# A minibinder against a RiboL-PSP-HEPN domain protein

Target, a RiboL-PSP-HEPN domain-containing protein from Bacteroidaceae: MTINNTEILQIVGDIETEYNKSTTTTHYAVLYSKLAVIEFCGWIEQVFDEILDEYITDKLMLPANYNHIKNNIIAPNYGLHYEKNFRKMMMSIIGINNLESLEDTLESHSAHLSTFKSILGSFTTTRNIAAHTYTPHLGFTTTYQSPSIVISNIHTITPILQDIEQLIMRH

Starting binder, 73 residues: MTAAEQPREAIRALKEALAQNQGPSDEAIAVHEQGLVILEGVLYWIERDGLDQREEVENLREATRKKLAELKQ

Structure prediction before any mutation:
Amino acid sequence: MTINNTEILQIVGDIETEYNKSTTTTHYAVLYSKLAVIEFCGWIEQVFDEILDEYITDKLMLPANYNHIKNNIIAPNYGLHYEKNFRKMMMSIIGINNLESLEDTLESHSAHLSTFKSILGSFTTTRNIAAHTYTPHLGFTTTYQSPSIVISNIHTITPILQDIEQLIMRH
Amino acid sequence: MTAAEQPREAIRALKEALAQNQGPSDEAIAVHEQGLVILEGVLYWIERDGLDQREEVENLREATRKKLAELKQ
């Protein structure tokens, strides 16, 4: 699989264009930021699931074993927490020894693991608030990352996700 | 849910995220850093709209600052 950010960059880029129009109200700017965050978080989850699906498709010979992992480990695991979601899935699928080696190598590649965790922490925090609130025309609204900040993080996280894919597929 | 309930729900969701990220890690640092950005925004609205949660939010901001300093050591 080739990890492709063209679609998510176009989606958030279109949101950024609307966000930056001189006619955009404060209300719509908040909605655009919220939407960009939600779309980005969903894309990260989908890409990670696809990486793991690629691994089990390549490594497992028996359909029953593939179906077991997909249905009991990948599909029911959702969320963007590194330890509770992504690391837990990786450990279950590739084993703790391979996971330790992968994490070590990722960090040696320009601190990719630390950067991945930092992006997850920031965006999980705002996505969780988005899940429980709406954006009224008047009154309280929360602070979300702007579409420009989301685009910057798509560019930063893409090579990290590609690195994870390459390292997982080695094992 | 009314517009008056939005600050409480945002604070509740943030408290949950902070509580789940108390151990030392880059993820916990990022959660607390983003939490402070959110709390400054909440305080702006409390001041603008005269909301009664100021003390609670100021206490949470201070606790978050202290924890972030600890996490960075």

The site consists of a helical face of the target, from S114 to H132, the loop that follows it, from T133 to Q145, and a neighbouring patch at H81 and Y82. The binder's helix 1 lies against I129, T133, Y134 and F140. Its helix 2 runs the length of the site, from Y82 and S114 at one end to F140 and T141 at the other. Residues numbered 80 and above are the target's, and lower numbers are the binder's unless stated otherwise.

All structures and binding outcomes here are computational estimates, and none has been measured. Each variant is compared with its parent, the best design up to that point.

## F140 and the middle of helix 2

The first variant combines P to W at position 7, V to N at position 37 and V to K at position 42. P7 and V42 both rest against F140, while V37 only grazes T143. Set against the parent, its predicted binding is far inferior, and it has no reliable placement on the target. A bulky ring and a charged lysine may both be awkward beside the F140 side chain, but the edits come together and none can be singled out.

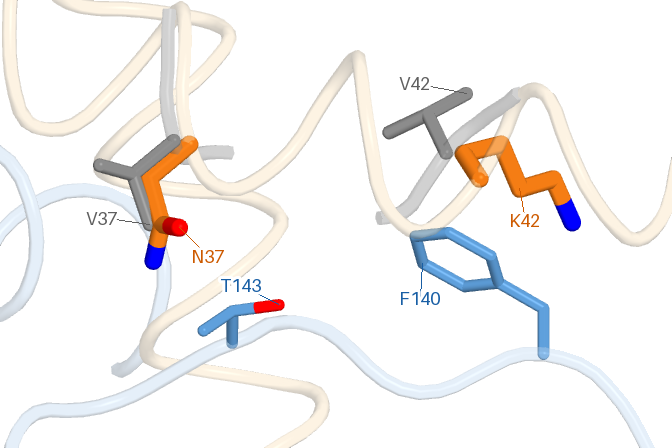
V to N at position 37 and V to K at position 42, overlaid on the parent's pose near F140 and T143, with old side chains gray, new ones orange and target residues blue. Throughout, dashed lines are the polar contacts of just the one model drawn; the text counts only contacts that most of the models share.

Next is Q to E at position 34, in the middle of helix 2. Q34 lies against S122, T125 and T126 and hydrogen-bonds to Q145. Swapping in glutamate is expected to leave a much weaker binder, and its bound position is uncertain. The shape hardly changes, but an amide that can donate hydrogen bonds becomes a charged group that only accepts them. The likely cost is burying that charge among neutral polar residues.

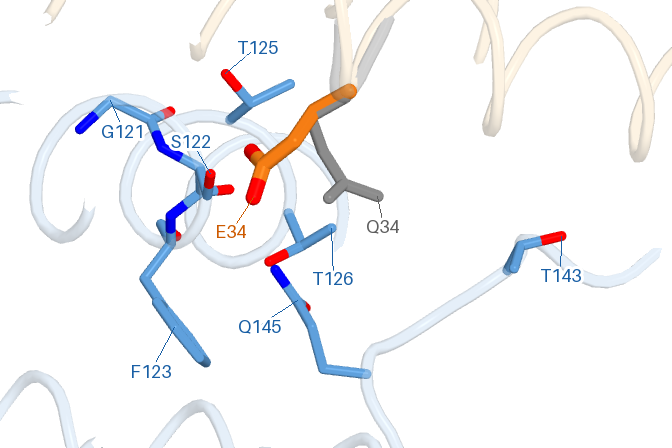
Q to E at position 34, overlaid on the parent's pose among S122, T125, T126 and Q145.

P to A at position 7 changes only the helix 1 proline that leans on F140. The computed binding call is a large loss, with no trustworthy model of the complex. Alanine may offer the aromatic ring too little surface, although the contacts cannot separate that from an effect on the helix itself.

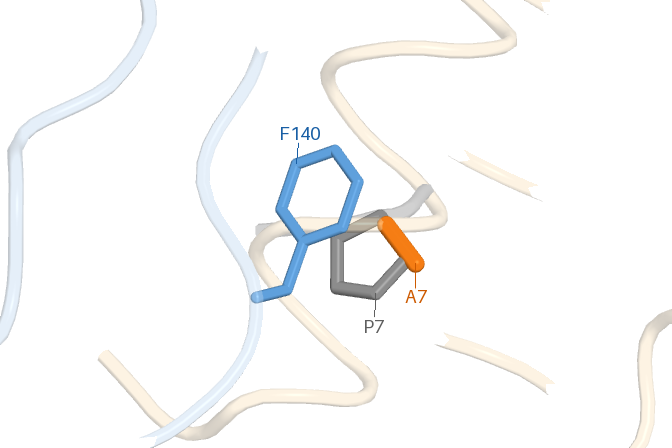
P to A at position 7, overlaid on the parent's pose beside F140.

## The Y134 loop, the Y82 patch and I129

One variant makes Q to L at position 6, D to E at position 26 and G to Y at position 41. Q6 touches T133, Y134 and F140 and hydrogen-bonds to the Y134 backbone, D26 hydrogen-bonds to S114, and G41 just reaches T143. The modelled complex is likely far looser than the parent's, and no clear arrangement emerges. Leucine cannot make the side-chain hydrogen bond, glutamate shifts the acid outward, and tyrosine needs room that glycine does not. Any of these could be responsible.

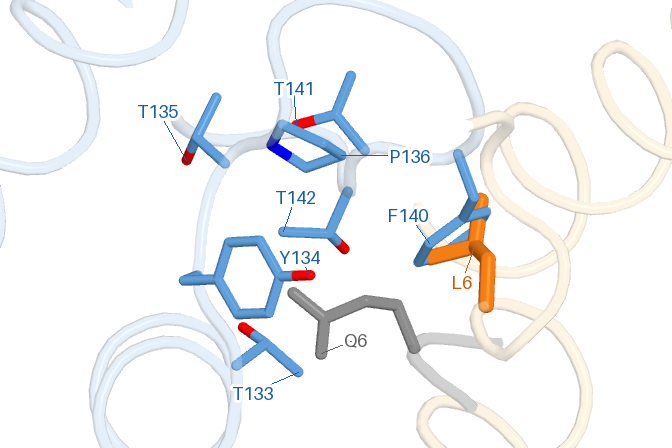
Q to L at position 6, overlaid on the parent's pose near T133, Y134 and F140.

Another brings together A to L at position 3, E to K at position 27 and V to T at position 42. A3 brushes Y134, and V42 meets F140. E27 sits against H81, Y82 and K117, with a hydrogen bond to the Y82 backbone. As a result of these edits, much predicted affinity is lost, and the binder finds no convincing seat. Putting a lysine beside K117 is a plausible cause, though this variant does not isolate it.

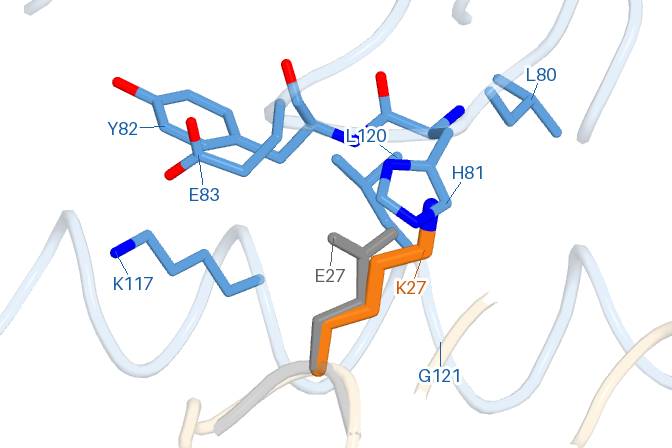
E to K at position 27, overlaid on the parent's pose near H81, Y82 and K117.

Q to E at position 6 replaces the amide that bonds to the Y134 backbone between T133 and F140. Compared with the parent, this variant is predicted to bind far less well, and its placement is unresolved. If Q6 donates its hydrogen bond to a backbone carbonyl, glutamate cannot substitute, and it also brings a charge into a closely packed spot.

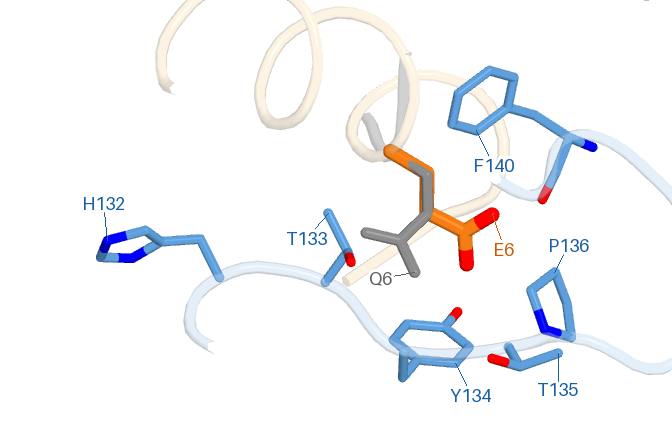
Q to E at position 6, overlaid on the parent's pose near T133, Y134 and F140.

I to L at position 38 alters the helix 2 residue that meets I129. Leucine is expected to make the binder much weaker, with no dependable bound structure. The two side chains have the same size and similar hydrophobicity, so the position of the branch may matter. The contacts alone do not explain so large a change.

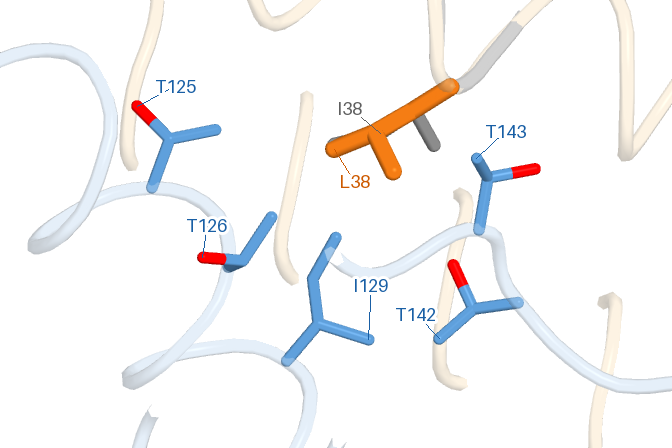
I to L at position 38, overlaid on the parent's pose near T125, I129 and T142.

E to Q at position 27 removes the charge from the side chain lodged against H81, Y82 and K117. The predicted call is a heavy loss, and the docking is uncertain. Glutamine keeps the length and can still hydrogen-bond, which suggests that the negative charge itself matters, perhaps through attraction to K117 and a stronger bond to the Y82 backbone. That reading also fits the earlier lysine variant.

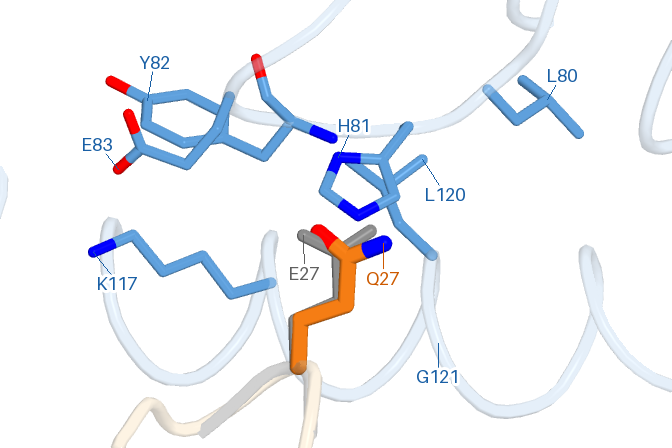
E to Q at position 27, overlaid on the parent's pose near H81, Y82 and K117.

A to V at position 3 enlarges a residue that makes only glancing contact with Y134. The computed complex is likely much looser than the parent's and has no well-defined geometry. Valine, like the leucine tried here, could crowd the loop, but such a faint contact explains little. That so many modest edits unsettle the model suggests the starting interface has little margin.

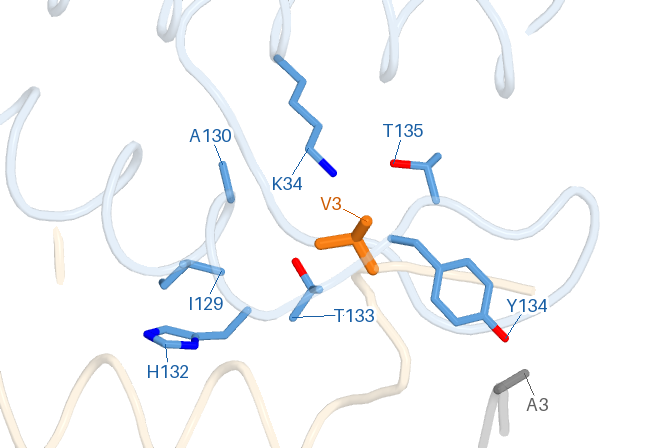
A to V at position 3, overlaid on the parent's pose near the target's K34, H132, T133 and Y134.

## The helical face from S122 to H132

A to V at position 13 makes the same substitution further along helix 1, where A13 touches I129. With this edit, predicted affinity is gained. V13 keeps I129 and also reaches N128 and H132, while nearby E9 now lies against H132 and T133. The extra methyl groups probably fill space that alanine leaves open, seating helix 1 more fully on the end of the target helix. This variant becomes the parent.

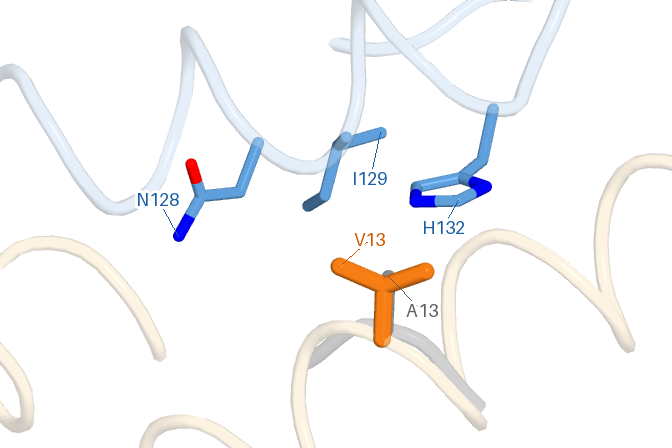
A to V at position 13, with N128, I129 and H132.

E to D at position 9 shortens the side chain that now rests on H132 and T133. Against the new parent, modelled binding is far inferior. D9 scarcely reaches either residue, and new contacts elsewhere, Q6 with P136 and a hydrogen bond from Q34 to S122, do not compensate. Since the charge is unchanged, the likely requirement is the reach of glutamate's extra methylene.

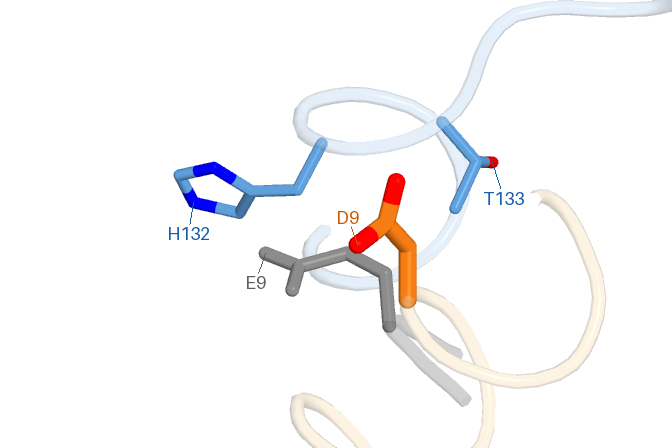
E to D at position 9, with H132 and T133.

Q to S at position 34 shrinks the residue that spans S122, T125 and T126 and bonds to Q145. Swapping in serine is predicted to leave an about equally good binder. S34 touches S122 and hydrogen-bonds to its backbone, giving up the other partners. Meanwhile A10 meets I129, L14 meets T125, and the Q20 backbone bonds to H81, which may offset what is lost. Taken with the glutamate result, this suggests that the position needs a neutral polar group more than a particular length. The parent keeps Q34.

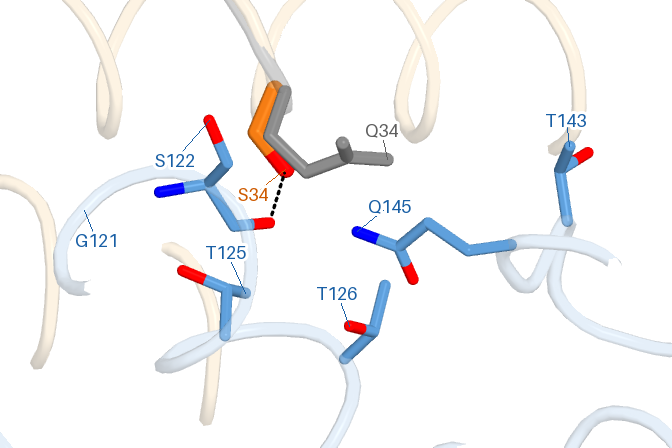
Q to S at position 34, with S122, T125, T126 and Q145.

## The loop around F140 and the opposite end of helix 2

Three edits on helix 2 come together: D to Q at position 26, W to T at position 45 and D to K at position 49. D26 bonds to S114. W45 covers G139, F140 and T141 and hydrogen-bonds to the T141 backbone, while D49 only skims G139 and F140. The computed binding call is a large loss. Q26 still touches S114 but without the hydrogen bond, and T45 retains only F140. K49 gains contact with G139 and a bond to the L138 backbone, and Q6 reaches P136. Losing the broad indole surface and the bonds at both ends of the helix probably outweighs these additions, though each edit's share is unknown.

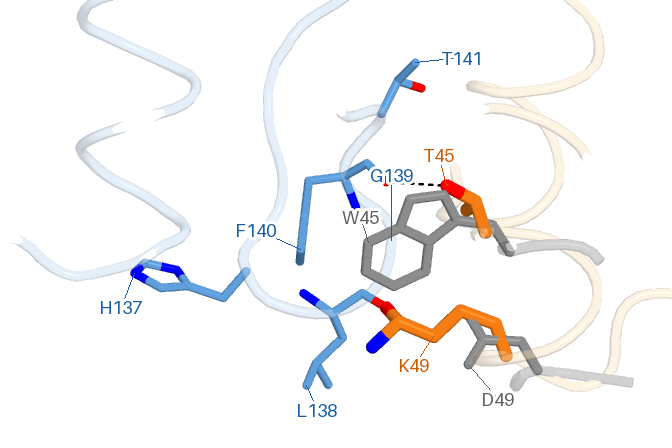
W to T at position 45 and D to K at position 49, with L138, G139, F140 and T141.

Q to H at position 6 puts a ring in place of the amide that touches T133, Y134 and F140. The predicted complex is likely far looser than the parent's. H6 keeps T133, Y134 and the backbone hydrogen bond and adds P136, but it no longer touches F140. P7 and A10 lose F140 as well, with A10 meeting I129 instead, and Q34 rearranges to bond with S122 and T126. The hydrogen bond alone is evidently not enough. Glutamine probably supplies it in a shape that also lets helix 1 lie against F140.

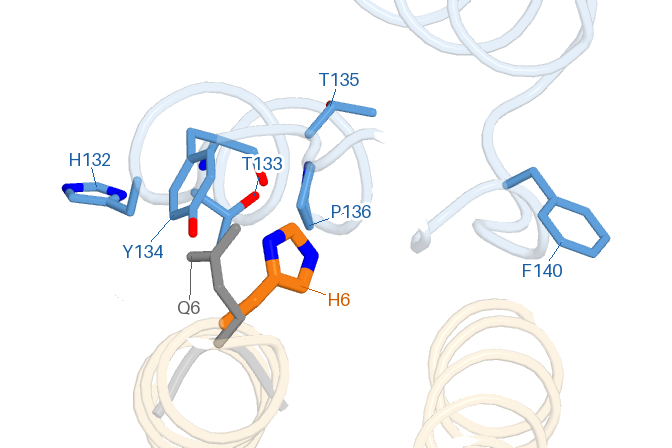
Q to H at position 6, with T133, Y134, P136 and F140.

The next variant carries M to A at position 1, P to E at position 7 and D to E at position 49. M1 touches Y134 and bonds to it through its own backbone, P7 leans on F140, and D49 skims G139 and F140. As a result of these edits, modelled affinity is gained. A1 has no lasting target contact, E7 keeps the contact with F140, and E49 settles against G139. Elsewhere A3 meets G139, Q6 meets P136 and L51 meets F140, so the binder encloses the loop more fully.

No single edit can take the credit. Proline is clearly not required at position 7 in this setting, and glutamate's methylenes may provide surface that alanine lacks without the bulk of tryptophan. All three edits carry forward in the new parent.

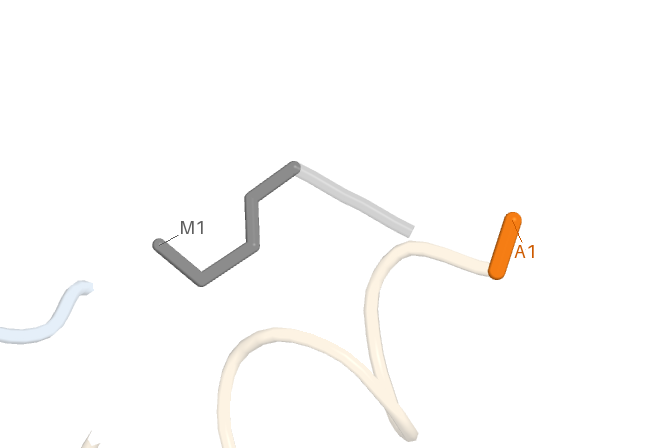
M to A at position 1, with the old binder overlaid on the new pose and no target residue close enough to be drawn.

A further variant combines E to Q at position 27, V to L at position 42 and W to F at position 45. E27 holds the Y82 patch beside K117, V42 touches F140, and W45 covers G139 to T141. Set against the parent, its predicted binding is far inferior, with no credible placement. The position 27 edit was already damaging alone in the starting design and may suffice here. Phenylalanine also lacks the indole NH that can bond to the T141 backbone, while leucine's effect is unknown.

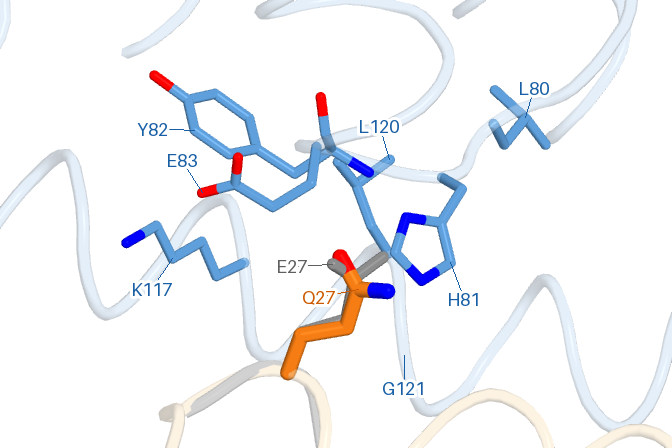
E to Q at position 27, overlaid on the parent's pose near H81, Y82 and K117.

## What the target wants

The best design overall carries M to A at position 1, P to E at position 7, A to V at position 13 and D to E at position 49. Its interface is modelled with confidence, and it is predicted to bind far better than the starting design.

Final binder: ATAAEQEREAIRVLKEALAQNQGPSDEAIAVHEQGLVILEGVLYWIEREGLDQREEVENLREATRKKLAELKQ

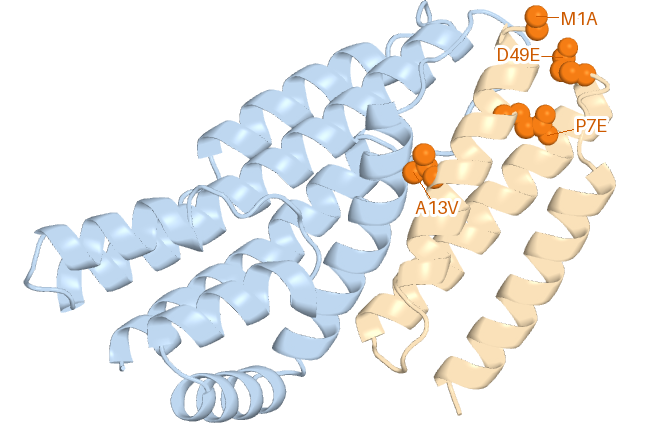
The final complex, with the target in pale blue, the binder in pale orange and side chains that differ from the start as orange spheres.

The predictions favor a binder that surrounds F140, using Q6, E7 and A10 from helix 1, V42 and W45 from helix 2, and L51 just beyond. Position 6 does best as glutamine, which combines the Y134 backbone bond with F140 contact. Tryptophan is the supported choice at position 45, as are valine at 42, aspartate at 26 and glutamate at 49, although these positions change only alongside others.

On the helical face, the models favor valine at position 13 against N128, I129 and H132, glutamate's reach at position 9, and isoleucine at position 38. Position 34 accepts a neutral polar residue, either glutamine or serine. At the Y82 patch, the preference is for a negative charge at position 27, beside K117.

The edits they disfavor are an acid at position 6 or 34, histidine at 6, loss of the charge at 27, a shorter side chain at 9, alanine at 7, valine at 3 and leucine at 38. Several of these are judged only in the apparently fragile starting design, and their predicted cost may differ in the final one.